# Nanobody variants against a bacterial large polyvalent protein-associated domain-containing protein

Target sequence: MLTFEKVLEVFGDYLQQDPLYEVITTSHGYTLMAWEPRRNDWYKARYMETPEILMDSLLDTYANFMEDQITDNERDLTEQETDEIKRQCDLLRAKCMSK

Starting nanobody, numbered sequentially along the chain: QVQLVETGGGLVQPGGSLRLSCTASGFSLSRYTMNWVRQAPGKGLEWLSGISDDGSSTYYADSVKGRFTISRDNAKNTLYLQMNSLQPDDTAVYFCAKMFIFYSPDPSLAIARRYWGQGTQVTVSS

Modelled complex:
Amino acid sequence: MLTFEKVLEVFGDYLQQDPLYEVITTSHGYTLMAWEPRRNDWYKARYMETPEILMDSLLDTYANFMEDQITDNERDLTEQETDEIKRQCDLLRAKCMSK
Amino acid sequence: QVQLVETGGGLVQPGGSLRLSCTASGFSLSRYTMNWVRQAPGKGLEWLSGISDDGSSTYYADSVKGRFTISRDNAKNTLYLQMNSLQPDDTAVYFCAKMFIFYSPDPSLAIARRYWGQGTQVTVSS
């Protein structure tokens, strides 16, 4: 069974690198916070109802982070770069589902 | 240089319709899930709709489901949003956004890094 703690362990290194996202604990559980640089403010705080929702949300943010790191928003990804990001997402999901 | 240009906004009466367009340059839309988001005055980004790279799957926020229709024309490198039954609450700047992976039920968490245009203003007022 997937747990929040497992997801946070697997995504820990990524979360330390990406300044736009934080996972916080509240009296109601875990919340994913999203930062909007253009406004210099948080634009979204979403309660994570299940570890699966957190995992899927972090896969989305991770993939977009990796694209930005590779292309610096100046060019399109190559097919090889796209395939590598998808492979890394598959590995992260597999780590979440394993012991 | 990657760029998205939104057009088609304007002033409409409540109950009216508009069709927004978003033209991409520097990348091919055909490789990406594309999205529409909006930002009302003093508010954060709100995700509205997404469409898969080949157009086979579409997704809508509850607030616009049934009123808005997303579509794409990959040959023209252009994304569309047909907006019907517009109400004053729909007043906002509308942006399109590229997203290459879409795993979660709420992609608005991932969008902040992906909207680059100036947007197009939609104002719904009598």
């Amino acid at each position: 069974m997937l747990t929040f703690e497992k997801v946070l362990e697997v995504f820990g290194d990524y979360l330390q690198q990406d300044p736009l996202y934080e996972v916080i604990t509240t009296s109601h559980g875990y919340t994913l916070m999203a930062w909007e640089p253009r406004r210099n403010d948080w634009y979204k705080a979403r309660y994570m109802e299940t570890p699966e929702i957190l995992m899927d949300s972090l896969l989305d943010t991770y993939a977009n982070f990796m694209e930005d790191q590779i292309t610096d928003n100046e060019r399109d990804l190559t097919e090889q770069e796209t395939d590598e990001i998808k492979r890394q997402c598959d590995l992260l999901r597999a780590k979440c589902m394993s012991k | 240089q990657v760029q998205l240009v939104e057009t088609g906004g304007g002033l409409v009466q409540p109950g009216g319709s508009l069709r927004l367009s978003c033209t991409a340059s520097g990348f091919s839309l055909s490789r990406y899930t594309m999205n529409w988001v909006r930002q009302a005055p003093g508010k954060g980004l709100e995700w509205l709709s997404g469409i898969s790279d080949d157009g086979s799957s579409t997704y809508y926020a509850d607030s616009v489901k049934g009123r808005f229709t997303i579509s794409r024309d990959n040959a023209k490198n252009t994304l569309y949003l047909q907006m019907n039954s517009l109400q004053p609450d729909d007043t906002a700047v509308y942006f399109c956004a590229k997203m290459f992976i879409f795993y979660s039920p709420d992609p608005s968490l991932a969008i902040a890094r992906r909207y680059w245009g100036q947007g197009t203003q939609v104002t719904v007022s009598s």

Every structure and outcome here comes from computational prediction, and none from a laboratory measurement.

## The binder's CDR3 and CDR1 loops

What does Y103->D/I111->L, in CDR3, do to the starting design?

Result: The pair is predicted to be harmless. Y103 lies against target D56, L59, D60, C89 and R93, while aspartate only grazes D56 and D60. L111 adds a backbone hydrogen bond to target Y43, which may compensate. The template, meaning the best design so far, changes only when a variant improves on it, so it stays.

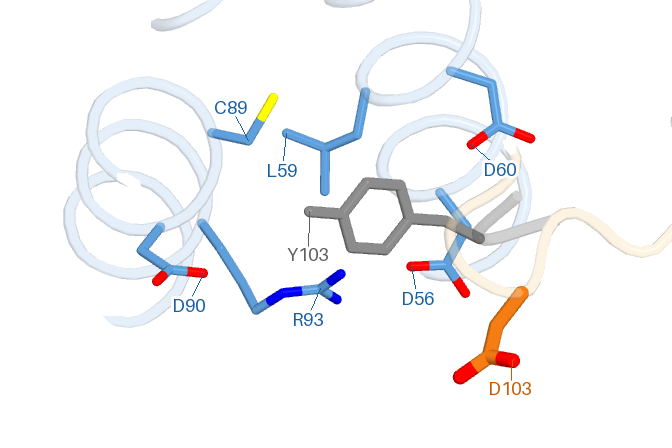
Y103->D near target D56, D60 and R93, with the old side chain gray, the new one orange and target residues blue. Each close-up shows one of several predicted models, with close polar atoms joined by dashes; the description keeps to bonds found in a majority of the models.

Does G26->A, in CDR1, matter?

Result: This swap is predicted to be harmless. Glycine and alanine both merely brush target D76, so the added methyl seems to have little to act on.

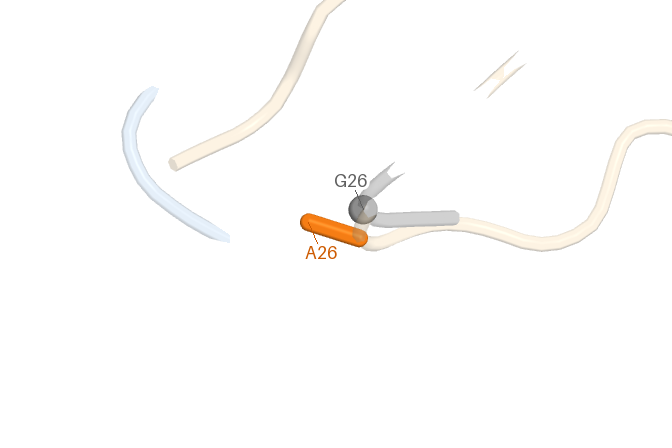
G26->A, with no target residue close enough to draw.

What about changing an aromatic residue in each loop, with Y32->M/F100->Y?

Result: The variant is predicted to be harmful. Methionine loses Y32's hydrogen bond to target D76, and binder R31 loses its salt bridge there. Y100 leaves target A63, T82, I85 and K86 for E67, D76 and L77, perhaps to satisfy its hydroxyl. Either swap could be responsible.

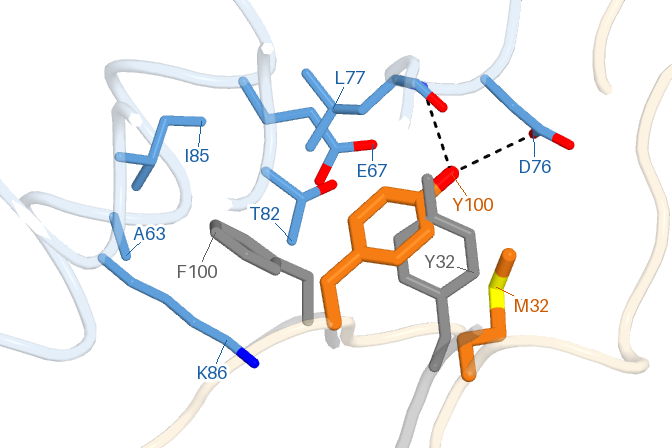
Y32->M/F100->Y among target A63, E67, D76 and L77.

How does A110->R/I111->L fare in CDR3?

Result: It is predicted to be harmful. Arginine rests on target D60 as alanine does, forming no salt bridge, while L111 engages target Y43. The contacts show no clear cause, though L111's earlier appearance in a harmless variant casts suspicion on the bulky arginine.

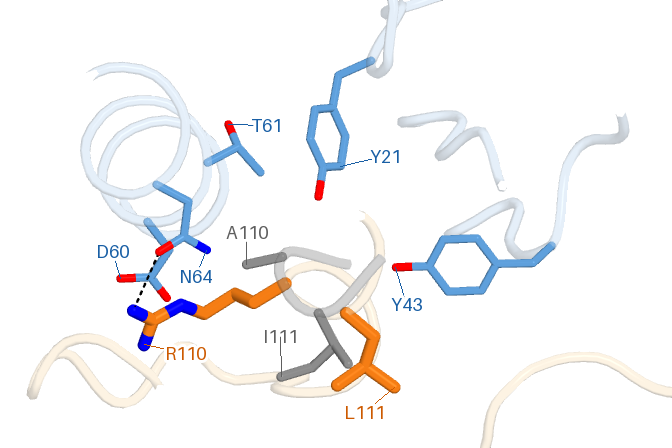
A110->R/I111->L near target Y21, Y43 and D60.

Suppose neighbouring rings become aliphatic, with F102->L/Y103->I?

Result: The pair is predicted to be helpful, and it enters the template. Position 102 still only skims target D60. I103 keeps the backbone hydrogen bond to D60 and the packing on target D56 and L59, but falls short of C89 and R93. These contacts do not explain the gain.

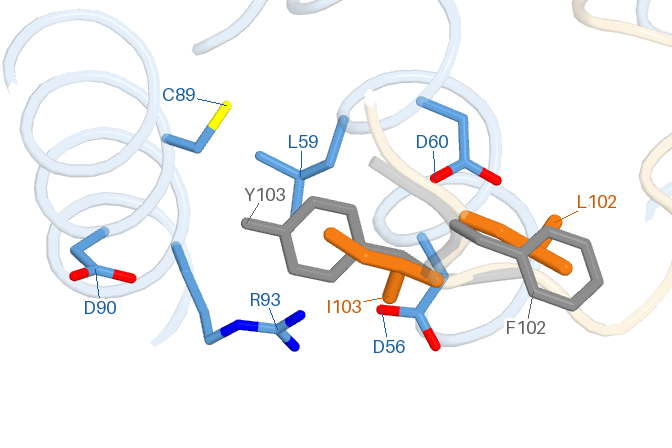
F102->L/Y103->I beside target D56, L59, D60 and C89.

What does lengthening an acid with D106->E do?

Result: The swap is predicted to be harmful. The salt bridge to target R46 survives, but binder Q39 and L45 lose hydrogen bonds to target E36, and binder R114 loses its salt bridge to target E67. The longer side chain may hold R46 only by shifting the binder.

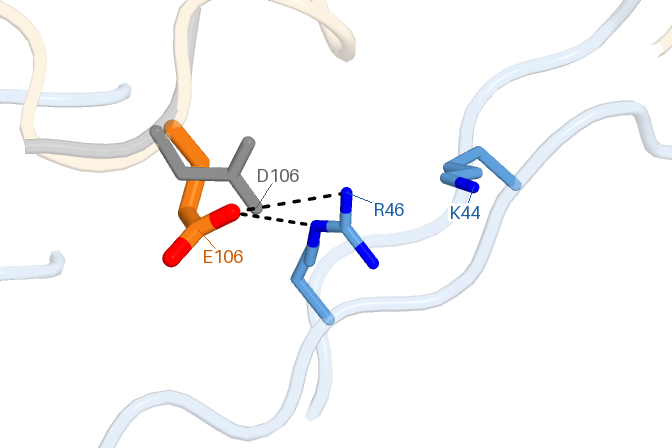
D106->E beside target K44 and R46.

And if R31->L/R114->Y removes a positive charge from each loop?

Result: This is predicted to be very harmful. In the template, R31 pairs with target D76 and R114 with target E67. Leucine still touches D76 and tyrosine hydrogen-bonds to target N64, but the salt bridges vanish. This acidic surface probably favors positive partners, though the swaps cannot be judged separately.

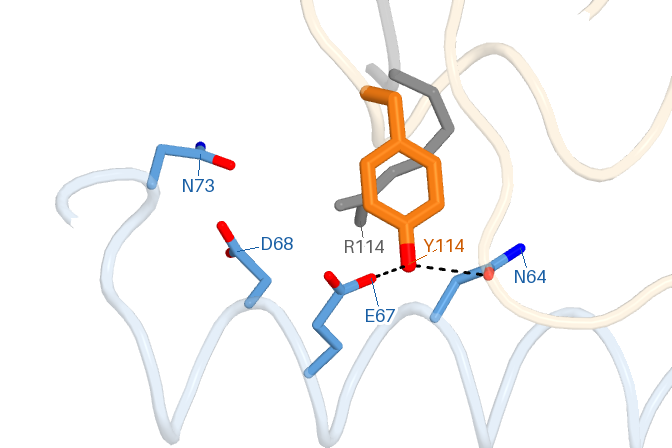
R114->Y near target N64, E67, D68 and N73.

## CDR3 along the target's strands and helices

What happens when R113->G removes a side chain altogether?

Result: The swap is predicted to be helpful, and G113 joins the template. Arginine's salt bridges to target D18 and D68 give way to a backbone hydrogen bond with E36, on a target strand. Binder S108 gains a hydrogen bond to target R46, and binder I111 settles against target Y43. Glycine may let the loop lie closer to the strands.

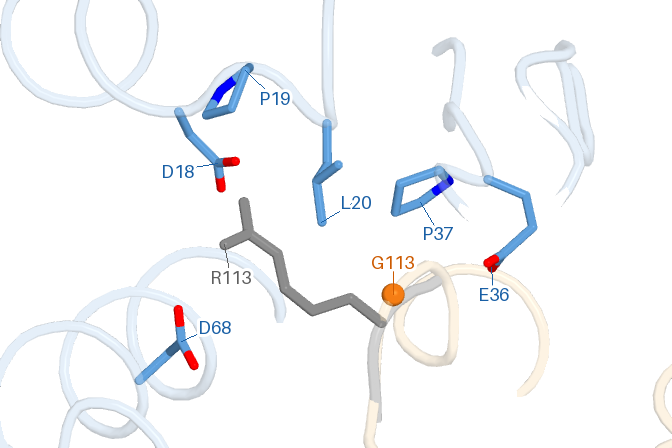
R113->G among target D18, L20, E36 and D68.

How does the same stretch respond to S108->R/A112->P?

Result: The variant is predicted to be strongly harmful. S108 hydrogen-bonds to target Y43, K44 and R46, whereas arginine loses those bonds and puts its positive charge beside R46. Binder D106 also loses its salt bridge there. Repulsion is a plausible cause, but proline, now against Y43, may also constrain the loop.

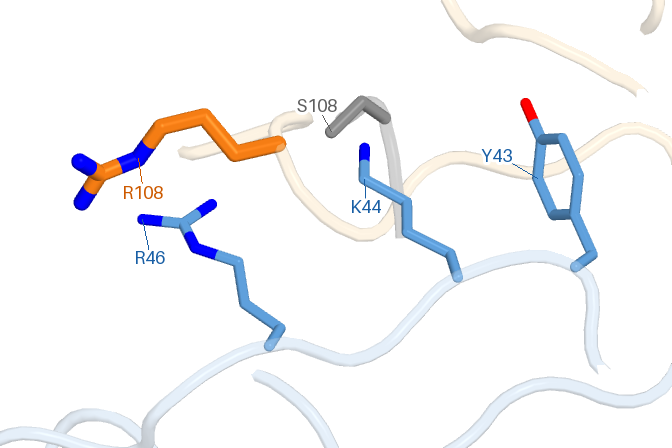
S108->R beside target Y43, K44 and R46.

Facing the helices, what comes of I101->H/I103->Y?

Result: Together they are predicted to be helpful, and both pass into the template. The restored tyrosine reaches target C89 and R93 and hydrogen-bonds to D90. Histidine gives up isoleucine's packing on target A63 and only grazes D60. Tyrosine's reach is a tempting explanation, but this variant does not isolate it.

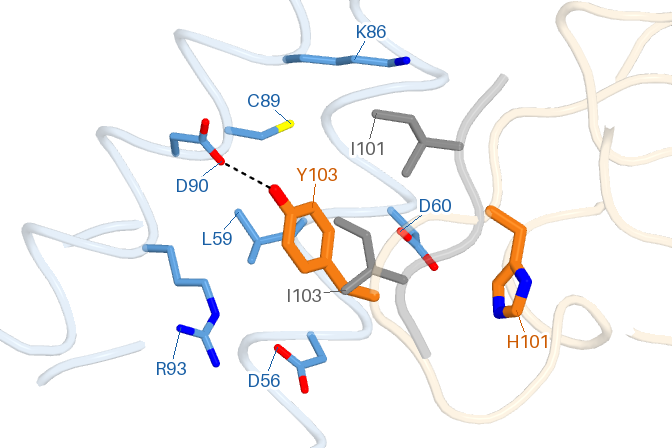
I101->H/I103->Y near target D60, C89, D90 and R93.

What if both side chains shrink in F100->L/A112->G?

Result: The change is predicted to be harmful. Leucine keeps contact with target A63 and N64 but loses the ring's packing on E67, L77 and T82. Glycine loses alanine's light touch on the strands. Either thinner packing or a floppier loop could account for it.

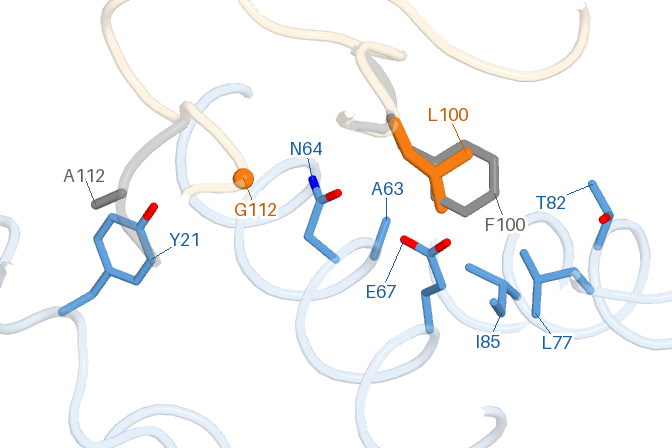
F100->L/A112->G with target Y21, A63, E67 and L77.

How is a polar side chain received in L109->Q?

Result: It is predicted to be harmless, leaving the template as it is. Glutamine retains the backbone hydrogen bond to target Y21 and still lies against L32 and R46, though no longer K44. Its methylene groups apparently do much of leucine's job.

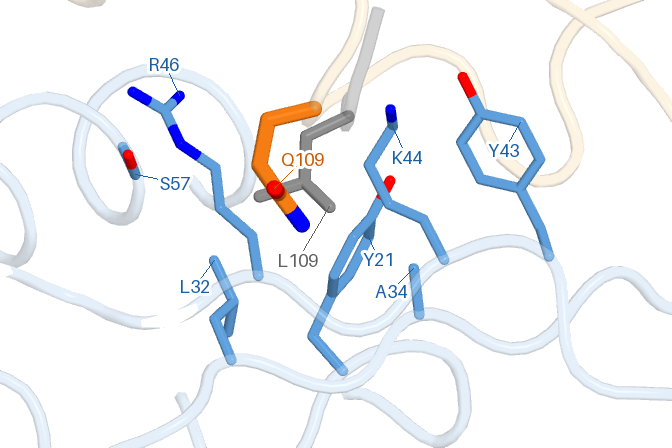
L109->Q among target Y21, L32, K44 and R46.

What follows from S108->M/A112->E?

Result: This pair is predicted to be very harmful. Methionine leans on target K44 and R46 without serine's hydrogen bonds, and binder L109 loses its packing on both. Glutamate meets hydrophobic target L20. The larger side chains may push the loop out of place.

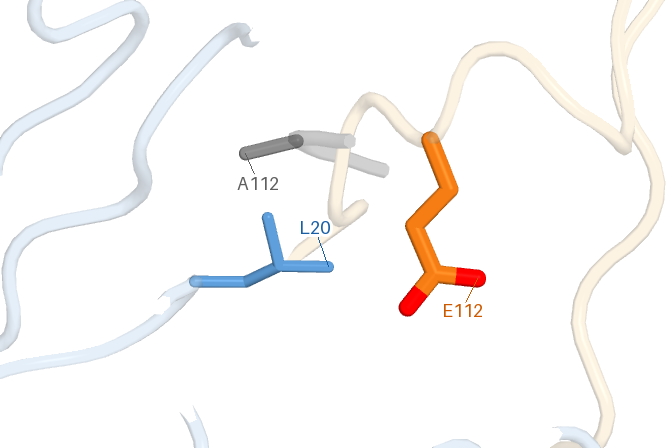
A112->E near target L20, with the old binder laid onto the new pose.

Back at the helices, how does H101->R/Y103->L compare?

Result: It is predicted to be severely harmful. Leucine keeps target D56, L59 and D60 but loses C89, D90 and R93, while arginine, like histidine, hardly reaches D60. Earlier variants do without tyrosine's reach at no overall cost, so R101 may share the blame, although its contacts do not show how.

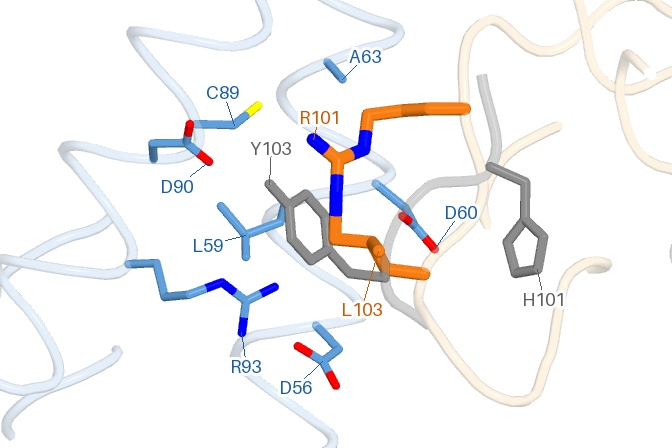
H101->R/Y103->L near target D56, D60, D90 and R93.

What is the effect of R31->Q/S108->Y, spanning CDR1 and CDR3?

Result: The variant is predicted to be very harmful. Glutamine keeps a hydrogen bond to target T82 but loses the D76 salt bridge. Tyrosine spreads over target L32, A34, Y43 and R46, while binder L109 loses L32 and binder S104 loses a hydrogen bond to target D60. The ring may win its contacts by displacing its neighbours.

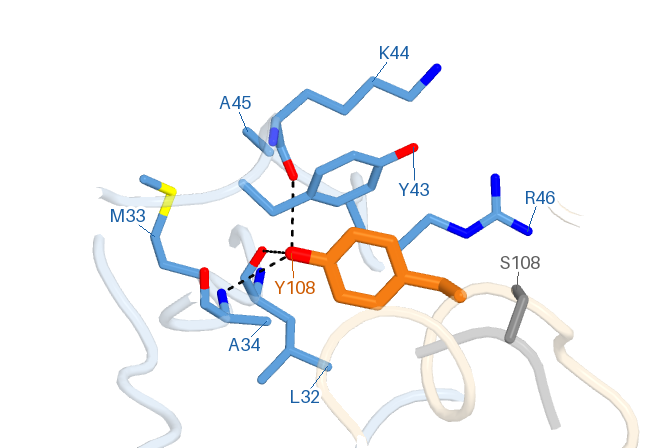
S108->Y among target L32, A34, Y43 and R46.

What does a branched side chain do in G113->L?

Result: The swap is predicted to be strongly harmful. Leucine rests on target Y43, but the backbone hydrogen bond to target E36 disappears. So do the links from binder D106 to target R46 and from binder S108 to Y43, suggesting that bulk here reseats the whole stretch.

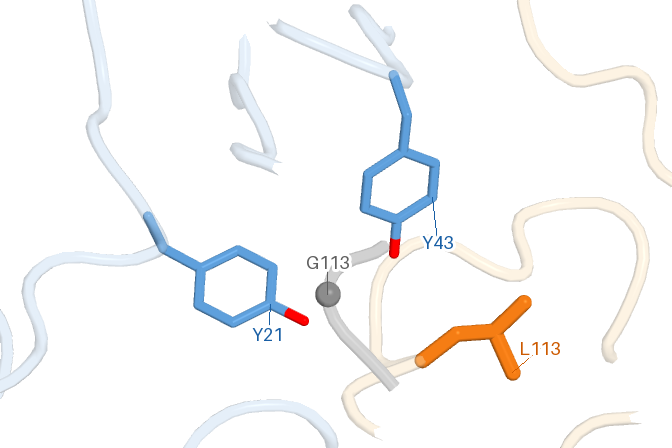
G113->L near target Y21 and Y43, with the old binder laid onto the new pose.

What about trading a ring for an amide, with F100->Q?

Result: This is predicted to be harmless, and the template keeps F100. Glutamine holds on to target A63 and N64 and adds hydrogen bonds to E67 and the A63 backbone. These may repay the lost ring packing, as leucine's side chain could not.

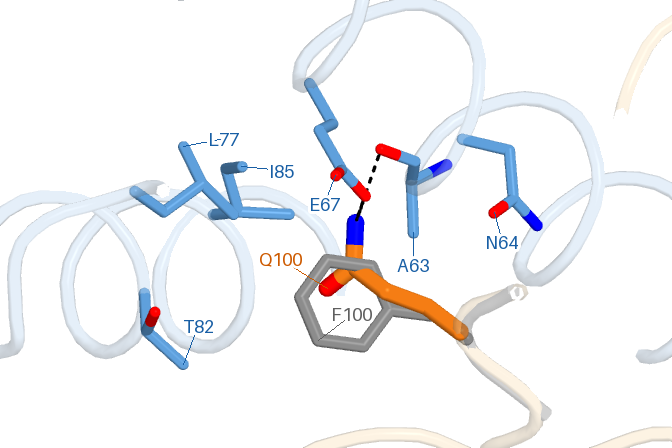
F100->Q among target A63, N64, E67 and L77.

Where does M99->H/S108->G leave the design?

Result: The pair is predicted to be harmless and is not carried forward. Either residue at 99 only brushes target N64. Glycine loses serine's hydrogen bond to target R46 but keeps the backbone bond to Y43, so small size may matter more at 108 than the hydroxyl.

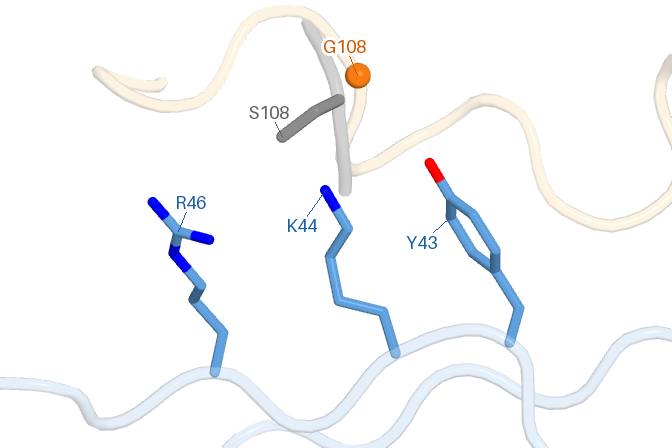
S108->G beside target Y43, K44 and R46.

How does a flexible, unbranched side chain behave in G113->M?

Result: It is predicted to be harmful, though less so than leucine. Methionine scarcely meets target Y21 and Y43, and the backbone bond to E36 is lost. Binder D106, S108 and L109 lose their respective links to target R46, Y43 and Y21, again suggesting a displaced loop.

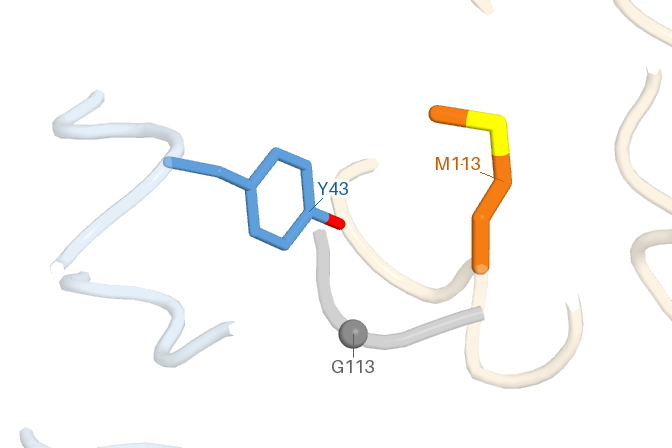
G113->M near target Y43, with the old binder laid onto the new pose.

## The whole interface

The best design carries I101->H/F102->L/R113->G, with tyrosine back at 103, and is predicted to be far better than the start.

Its sequence: QVQLVETGGGLVQPGGSLRLSCTASGFSLSRYTMNWVRQAPGKGLEWLSGISDDGSSTYYADSVKGRFTISRDNAKNTLYLQMNSLQPDDTAVYFCAKMFHLYSPDPSLAIAGRYWGQGTQVTVSS

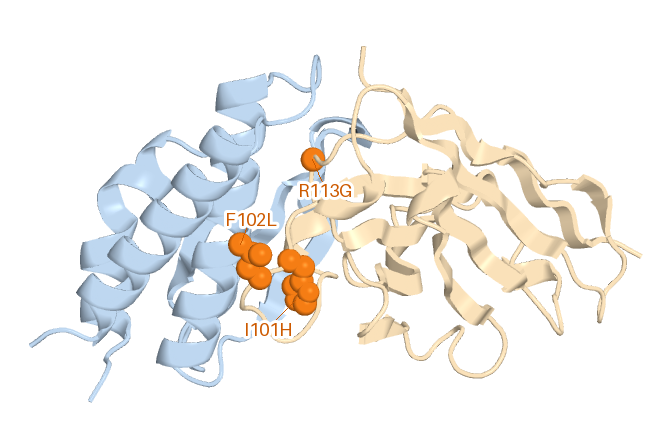
The final complex, with the target pale blue, the binder pale orange and side chains that differ from the start as orange spheres.

So what does this target want? Along its strands, the predictions favor a compact CDR3 that makes backbone hydrogen bonds to target Y21, E36 and Y43. Glycine at binder 113 is the only swap that helps on its own, and it outperforms arginine, leucine and methionine. Binder 108 does best as serine or glycine, 109 accepts leucine or glutamine, and 106 prefers aspartate to glutamate opposite target R46. Alanine is the safer choice at binder 110 and 112, although neither is varied alone.

Along the helices and the adjoining loop, the predictions favor keeping binder R31, K98 and R114 positive, opposite target D76, E67 and D68, though K98 is never varied. Binder 100 works as a packing phenylalanine or a hydrogen-bonding glutamine. The backbone of binder 102 to 104 grips target D60, and Y103 does best alongside H101 and L102, without being essential in every setting.

The predictions disfavor bulk at binder 113, as well as variants that enlarge 108 and 112, put positive charge beside target R46 or remove the salt bridge to target D76.